The target is a lipocalin-like domain-containing protein from Hymenobacteraceae.

Target sequence: MKNLSLLCLFAVALMAAKCGSGPNFPKEVYGKTWLYSYEEDSADVRTYRPNTFDFPASRGRTGFMIKEDGTFINYAIAPTDGLEEQPGKWTAQSKNVITVELEGAPGKLHTIEVLSGTPTVLKIKRKSSEDQ

Starting antibody Fv, numbered sequentially along each chain: VH: DVQLQESGPSLVKPSQTLSLTCSVTGDYILDDYWSWIRKFPGNRLEYMGFVNSSGVFDYNPSLKSRISITRDTSKNQYYLDLNSVTTEDTATYYCANDHIGYWGQGTLVTVSA VL: DIVLTQSPATLSVTPGNSVSLSCRASQSVSFYLHWYQQKSHESPRLLIKYTSKLESGIPSRFSGSGSGTDFTLSINSVETEDFGMYFCQQSSSTLFTFGGGTKLEIK

Predicted structure:
Amino acid sequence: MKNLSLLCLFAVALMAAKCGSGPNFPKEVYGKTWLYSYEEDSADVRTYRPNTFDFPASRGRTGFMIKEDGTFINYAIAPTDGLEEQPGKWTAQSKNVITVELEGAPGKLHTIEVLSGTPTVLKIKRKSSEDQ
Amino acid sequence: DVQLQESGPSLVKPSQTLSLTCSVTGDYILDDYWSWIRKFPGNRLEYMGFVNSSGVFDYNPSLKSRISITRDTSKNQYYLDLNSVTTEDTATYYCANDHIGYWGQGTLVTVSA
Amino acid sequence: DIVLTQSPATLSVTPGNSVSLSCRASQSVSFYLHWYQQKSHESPRLLIKYTSKLESGIPSRFSGSGSGTDFTLSINSVETEDFGMYFCQQSSSTLFTFGGGTKLEIK
């Protein structure tokens, strides 16, 4: 009887500890479709603009959306020349870094470090994590 | 970092199909467009075409009747097939990422009887 | 096709002097013009992207300028390691094209 209660408390404590650590991103980062503006890149810093940005006519652009609820959506170029959504999850690694895992590629992780975010521009570093 | 490596035959006979493989290692999430480029004797570069991870492609109009660029994303490999080759297809073939700065080392393919 | 015409085809220079290489496009490419160096038996090396953005690790003696249809690569005080082929490339259209190249050689 008492041992079952201790097991439940440990499970709840582990879940609560994970949920209590979120990133400190500007609120403008969340809930937008960010498209790759490779023209504005500098060294290993990648620049993204909202899908409302006046991009020049070109090939389709990849991108992503980060949702506050832990949902991540990667956008690939579909055969129909539109965006193909690739759903996934993110978890906080630190105050400015998230780890991303896509449903279509389980166990293949990458990180996004947010360097700055405004309503119209997002600058990040995106790096592969080693497989586990 | 992304690394690209071309592989395939160095000698192909006229009228055959030239088939090359590009193997990609490292971080491939950053760019979904992969291309083939060739350099002829005499230093002319020709962009042959591209494919992305979803199978979207386009080809240089001068080659479109005889070129195919395909992928196998489970292997991180991209392929070039060039049909009905002639000696004029002798060139160094490169695979590249179209976001500039990621090129393979190149492979010389000679078309000769 | 967007045709890129590079001039001169060959440029002979004594080390220490400065040079400019021209690339002209058959239609506007806006700022989507890039410069590559290629030495014998090597892959092309990106020098300048988007007209004037110097690539990381490239010496500051390289610079790019221009817009639309008329572009220039400048090399200030050429060094012996700079000899080789130089290509411009456009990414304004979905299918990229290259210029015919300029050979930079020792005078």
């Amino acid at each position: 009887m008492k041992n079952l209660s201790l097991l439940c408390l440990f499970a709840v404590a582990l879940m609560a500890a994970k949920c209590g650590s979120g990133p400190n991103f500007p609120k403008e980062v969340y809930g937008k479709t960010w498209l790759y503006s490779y023209e504005e890149d500098s060294a290993d810093v990648r620049t993204y603009r909202p899908n409302t940005f006046d991009f020049p006519a070109s090939r389709g652009r990849t991108g992503f959306m980060i949702k506050e609820d832990g949902t991540f959506i990667n956008y690939a170029i579909a055969p129909t020349d539109g965006l193909e959504e690739q759903p996934g999850k993110w978890t906080a690694q630190s105050k400015n870094v998230i780890t991303v895992e896509l449903e279509g590629a389980p166990g293949k992780l990458h990180t996004i470090e947010v360097l700055s975010g405004t309503p119209t521009v997002l600058k990040i570093k995106r790096k592969s994590s080693e497989d586990q | 970092d992304v690394q690209l490596q071309e592989s395939g035959p160095s000698l192909v006979k006229p009228s055959q199909t030239l088939s090359l493989t590009c193997s990609v290692t490292g971080d491939y999430i950053l760019d979904d467009y992969w291309s083939w480029i060739r350099k002829f004797p005499g230093n002319r570069l020709e962009y042959m075409g591209f494919v992305n991870s979803s199978g979207v492609f386009d080809y240089n109009p001068s080659l479109k009747s005889r070129i195919s660029i395909t992928r196998d994303t489970s292997k991180n490999q991209y392929y070039l097939d060039l049909n009905s080759v002639t000696t004029e297809d002798t060139a160094t073939y490169y695979c590249a990422n179209d976001h500039i700065g990621y090129w393979g080392q190149g492979t010389l393919v000679t078309v000769s009887a | 096709d967007i045709v890129l015409t590079q001039s001169p085809a060959t440029l002979s220079v004594t080390p220490g002097n400065s040079v400019s290489l021209s690339c002209r496009a058959s239609q506007s490419v806006s700022f989507y013009l890039h410069w590559y160096q290629q030495k014998s038996h090597e892959s092309p090396r990106l020098l300048i992207k988007y007209t004037s953005k110097l690539e990381s690790g490239i010496p500051s003696r390289f610079s790019g300028s221009g817009s639309g249809t008329d572009f220039t690569l400048s090399i200030n005080s050429v060094e012996t390691e700079d000899f080789g082929m130089y290509f411009c490339q456009q990414s304004s259209s979905t299918l990229f094209t290259f210029g015919g190249g300029t050979k930079l050689e020792i005078k």

All structures and binding outcomes here are computed predictions, and none comes from an experiment.

## Round 1: VH Y102F, VL Y32L/F96L

VL Y32 in CDR-L1 hydrogen-bonds to target E39 and packs against E39 and P56, while VL F96 in CDR-L3 lies against target R59. VH Y102 in CDR-H3 has no stable contact.

These mutations are predicted to impair binding severely, so the starting design remains the reference. The variant cannot be placed reliably on the target. Losing two contacting aromatic rings is a plausible cause, though the individual effects are unresolved.

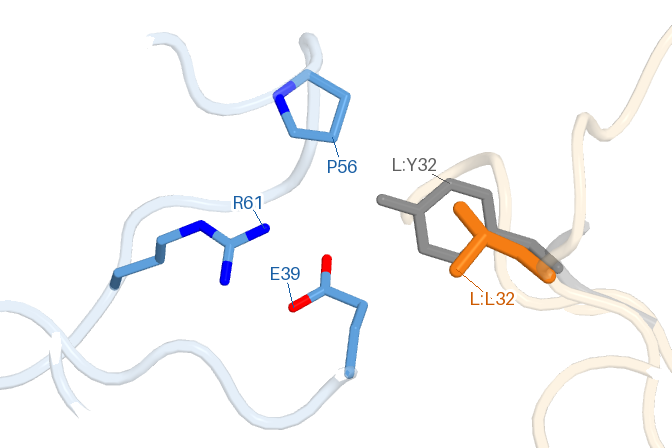
VL Y32L overlaid on the reference pose near target E39, P56 and R61, with the old side chain gray, the new one orange and target residues blue. Dashes in these pictures mark polar contacts in a single prediction; the text counts only contacts that most of the models share.

## Round 2: VH L30F

VH L30 in CDR-H1 only grazes target R126.

Predicted affinity is essentially unchanged, and the reference stays. VH F30 brushes target T62, while VH Y28 now packs against R126. The larger ring apparently finds little to grip.

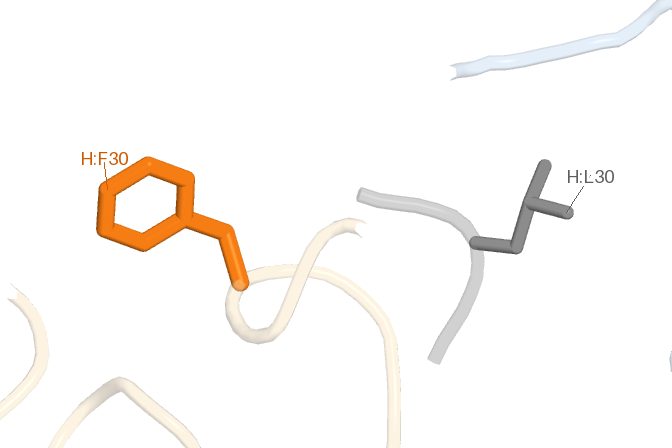
VH L30F with the old binder overlaid on the new pose, and no target residue near enough to draw.

## Round 3: VH D27H/D32T, VL T94Y

In CDR-H1, VH D27 lightly touches target R126, K127 and S128, and VH D32 has no lasting contact. VL T94 in CDR-L3 packs against target R59 and hydrogen-bonds to it through its own backbone.

The set is predicted to be very damaging and is dropped. No reliable pose emerges. Removing two negative charges from a loop facing basic residues may hurt, as may crowding R59 with a tyrosine.

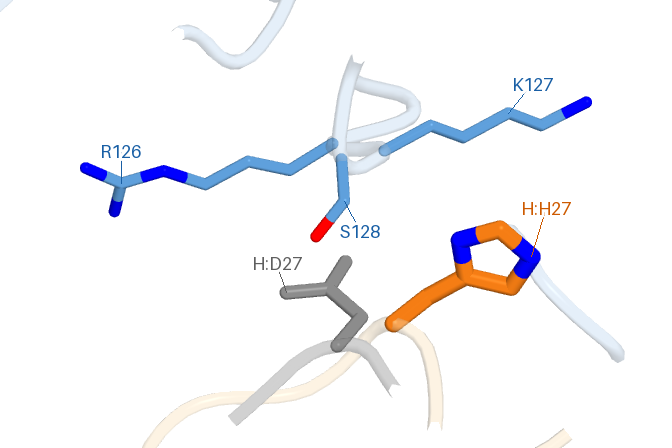
VH D27H overlaid on the reference pose beside target R126, K127 and S128.

## Round 4: VH D27S/F50Y/S54G

VH D27 skims target R126 to S128. In CDR-H2, VH F50 packs against target R59, and VH S54 hydrogen-bonds to the backbone of target I77.

The mutations are predicted to be tolerated, without displacing the reference. VH S27 hydrogen-bonds to target R46, VH Y50 keeps the R59 packing, and VH G54 only grazes target A76 and I77. One new hydrogen bond may offset the one lost.

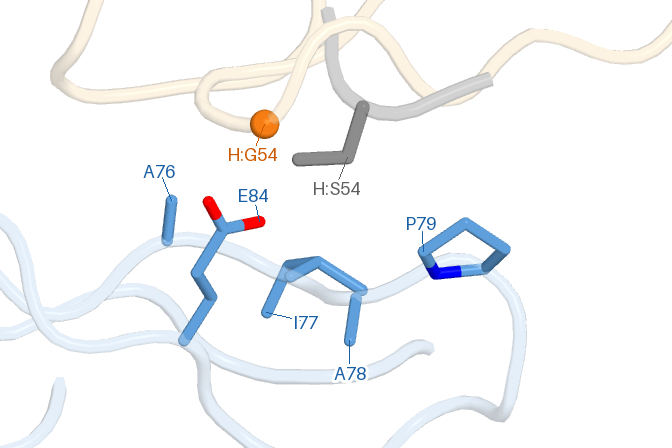
VH S54G near target A76, I77, A78, P79 and E84.

## Round 5: VH I29L

VH I29 in CDR-H1 rests against target R126.

This swap is predicted to be harmless, and the reference is retained. VH L29 makes no consistent contact, suggesting that the original packing contributes little.

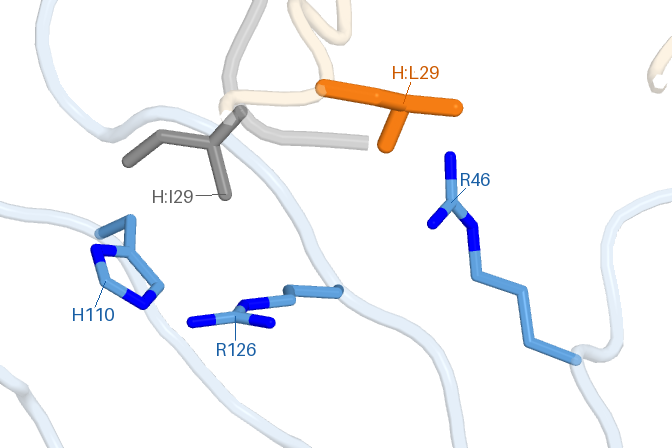
VH I29L with target R46, H110 and R126.

## Round 6: VH Y28F/D31F, VL S91D

In CDR-H1, VH Y28 just reaches target K108. Neither VH D31 nor VL S91 in CDR-L3 holds a stable contact.

Predicted affinity increases, and this variant becomes the reference. VH F28 packs against target K108 and S128, and VH F31 against N74, L102, H110 and R126. VH D27 gains a salt bridge to R126, while VL D91 merely brushes target Y38.

Aromatic rings can cover both a histidine and the hydrocarbon stems of lysine and arginine. That added burial probably helps, although no single mutation can be credited.

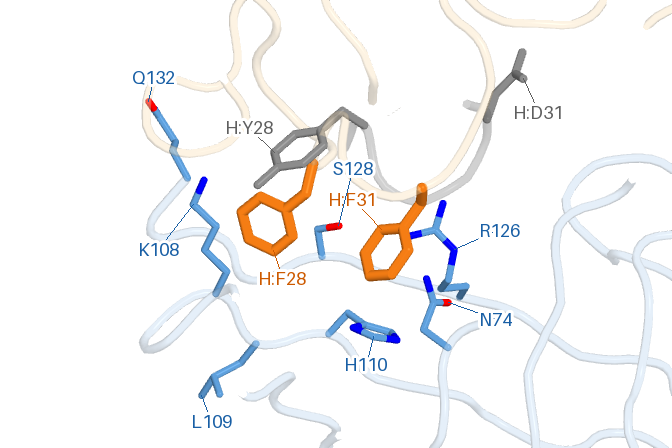
VH Y28F/D31F among target N74, K108, L109, H110, R126, S128 and Q132.

## Round 7: VH N52T

VH N52 in CDR-H2 makes only glancing contact with target I77.

The mutation is predicted to improve binding and joins the reference. VH T52 packs against I77, as does VH Y33 now, and VH L30 reaches target A105. VH S54 trades a hydrogen bond to target E84 for one to the I77 backbone. Threonine's compact shape and methyl group likely suit isoleucine better than a polar amide does.

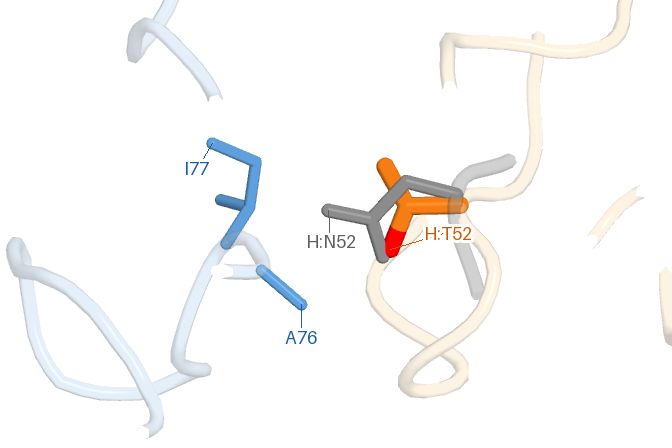
VH N52T beside target A76 and I77.

## Round 8: VH F31D, VL F31I/T94W

VH F31 packs against target N74, H110 and R126. VL F31 in CDR-L1 lies against target E39, and the VL T94 backbone hydrogen-bonds to target R59.

Predicted affinity decreases sharply, so the reference stands. VH D31 forms salt bridges to target R46 and R126 and a backbone hydrogen bond to T62, but VH D27 and D32 lose their R126 bridges and VH L30 leaves A105. VL I31 loses E39, and VL W94 packs against R59 without the hydrogen bond. The new charge pairs apparently fail to repay these losses.

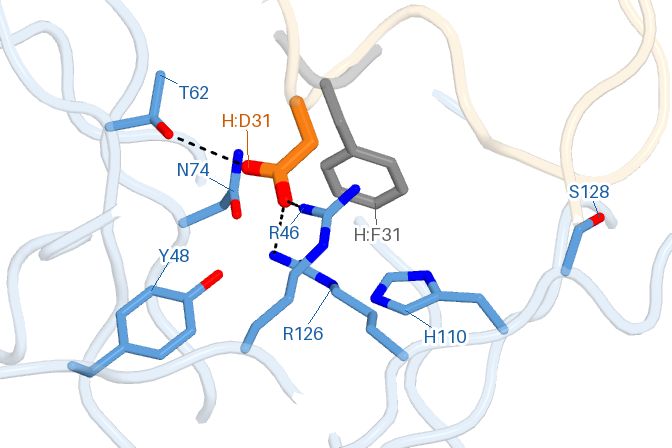
VH F31D with target R46, Y48, T62, N74, H110, R126 and S128.

## Round 9: VH F28L/D32S, VL Y32A

VH F28 covers target K108, L109 and S128, and VH D32 forms salt bridges to R46 and R126. VL Y32 packs against and hydrogen-bonds to target E39.

Together these are predicted to be very harmful and are discarded. None of the replacements keeps a stable contact. VH L30 also lets go of target A105, and VL F31 of E39. The smaller side chains probably loosen both chains' hold at once.

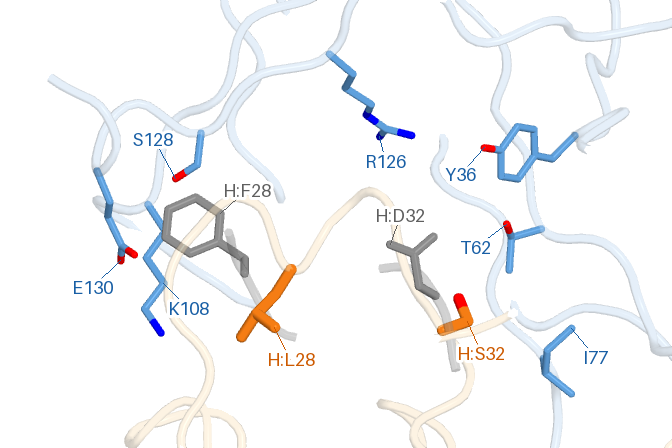
VH F28L/D32S with target Y36, T62, I77, K108, R126, S128 and E130.

## Round 10: VH S54T/I100T, VL S56R

VH S54 hydrogen-bonds to the target I77 backbone, VH I100 in CDR-H3 has no steady partner, and VL S56 in CDR-L2 touches target A43.

The combination is predicted to be advantageous and becomes the reference. VH T54 preserves the hydrogen bond, and VH T100 grazes target Y36 and R46. VL R56 keeps A43 and adds a salt bridge to D44. Elsewhere, VH F28 reaches target H110, and the backbone of framework VH S74 bonds to K108. Arginine suits this acidic target loop, but its share of the gain is uncertain.

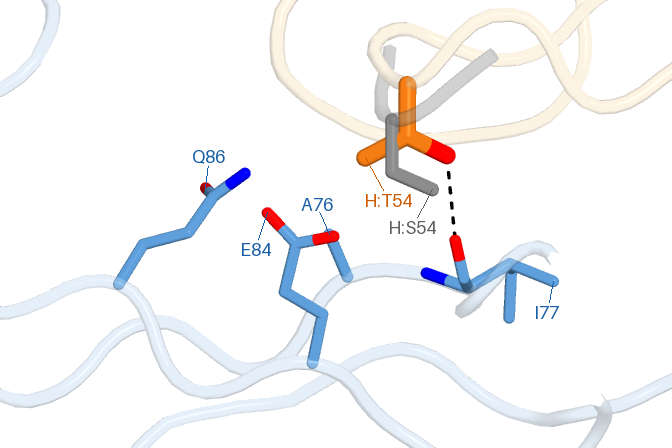
VH S54T near target A76, I77, E84 and Q86.

## Round 11: VH G26S/D27E/T52L

VH G26 in CDR-H1 skims target K127 and S128, VH D27 pairs with R46 and R126, and VH T52 packs against I77.

The trio is predicted to impair binding greatly and is not kept. VH S26 brushes target Q132, VH E27 pairs with K127 instead, and VH D32 loses its R126 bridge. VH L52 still touches I77, but VH V56 no longer does. Size may matter at both sites, with glutamate overshooting the arginines and leucine displacing a neighbor.

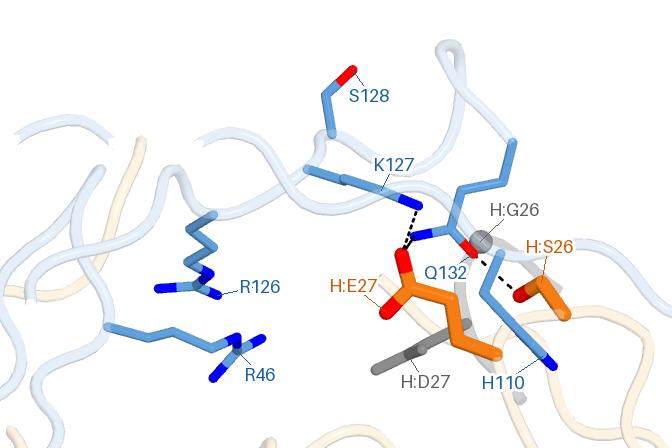
VH G26S/D27E with target R46, H110, R126, K127, S128 and Q132.

## Round 12: VH G26I, VL F31L/Y50P

VH G26 lightly touches target K127 and S128. VL F31 packs against target E39, and VL Y50 in CDR-L2 against Y38 and E39.

Predicted affinity decreases, leaving the reference in place. The binder shifts: VH I26 and VL L31 lack stable contacts, and VL P50 retains only E39. VH I29, L30 and F31 gain packing on target L102, F64 and R46 respectively, but VH D27 loses its salt bridges and VH F28 leaves K108. Removing the VL rings may let the pose slip.

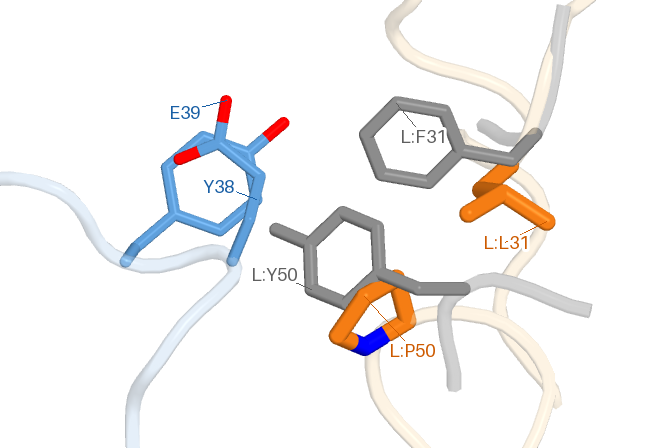
VL F31L/Y50P beside target Y38 and E39.

## Round 13: VH Y33S

VH Y33 in CDR-H1 packs against target R59 and I77 and hydrogen-bonds to the G60 backbone.

This single mutation is predicted to be severely damaging and is rejected. VH S33 scarcely reaches R59, and new contacts from VH T54 to target E84 and VL K53 to the D41 backbone do not compensate. Serine keeps a hydroxyl but presumably lacks the reach and surface to link R59 and I77.

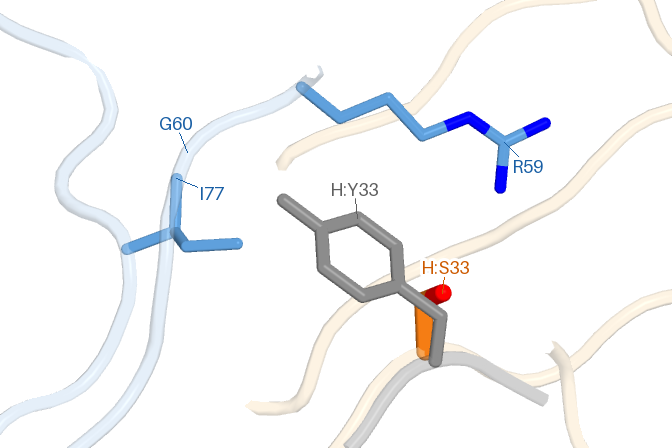
VH Y33S with target R59, G60 and I77.

## Round 14: VH L30F/F31D/Y33F

VH L30 touches target A105, and VH F31 covers N74, H110 and R126. VH Y33 spans target R59 and I77 and bonds to G60.

The set is predicted to be harmful, so the reference holds. VH F30 takes over N74 and R126, VH D31 lies against target Y36, and VH F33 keeps its packing without the hydrogen bond. VH F28 leaves target L109, and VH D27 and D32 lose their R126 bridges, as in round 8. That recurrence suggests VH F31 helps position the loop, though neither round isolates it.

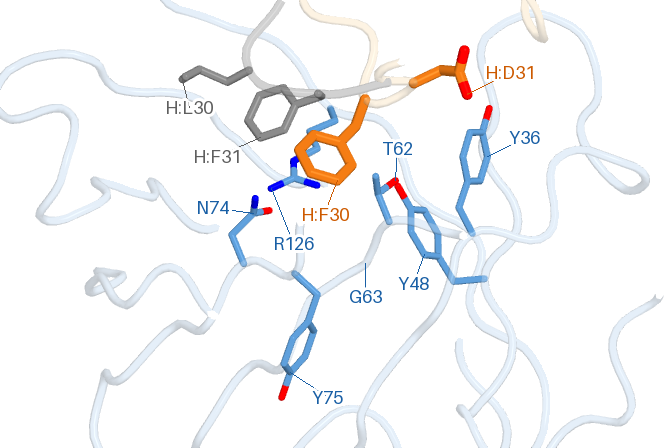
VH L30F/F31D with the old binder overlaid on the new pose, near target Y36, Y48, T62, G63, N74, Y75 and R126.

## What the predictions favor

The best design comes from round 10 and carries VH Y28F/D31F/N52T/S54T/I100T and VL S56R/S91D. Its interface is modelled with confidence, and its predicted binding is far better than the starting design's.

Final sequence: VH: DVQLQESGPSLVKPSQTLSLTCSVTGDFILFDYWSWIRKFPGNRLEYMGFVTSTGVFDYNPSLKSRISITRDTSKNQYYLDLNSVTTEDTATYYCANDHTGYWGQGTLVTVSA VL: DIVLTQSPATLSVTPGNSVSLSCRASQSVSFYLHWYQQKSHESPRLLIKYTSKLERGIPSRFSGSGSGTDFTLSINSVETEDFGMYFCQQDSSTLFTFGGGTKLEIK

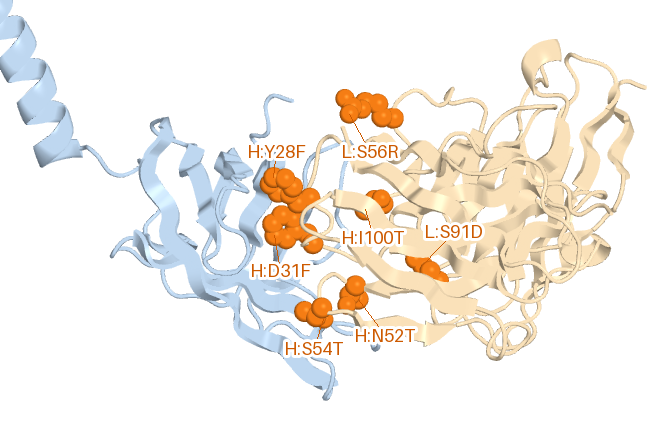
The final complex, with the target pale blue, the binder pale orange and side chains that differ from the start as orange spheres.

The predictions favor surrounding target R59 with aromatic rings at VH 33, VH 50 and VL 96, supported by the VH D98 salt bridge and hydrogen bonds from VH Y47 and the VL T94 backbone. Beside target I77, they favor a compact threonine at VH 52 and a small hydroxyl side chain at VH 54. Single mutations give the clearest support to VH Y33 and T52, while most other preferences rest on combined changes and modelled contacts.

The basic surface around target R46, K108, H110 and R126 suits phenylalanines at VH 28 and 31, flanked by aspartates at VH 27 and 32. The loop from target Y38 to D44 suits aromatics at VL 31, 32 and 50, and arginine at VL 56.

The changes to avoid, on these predictions, are shrinking the contacting aromatics, putting bulky residues at VH 52 or VL 94, and trading established ring packing or arginine pairing for a new salt bridge.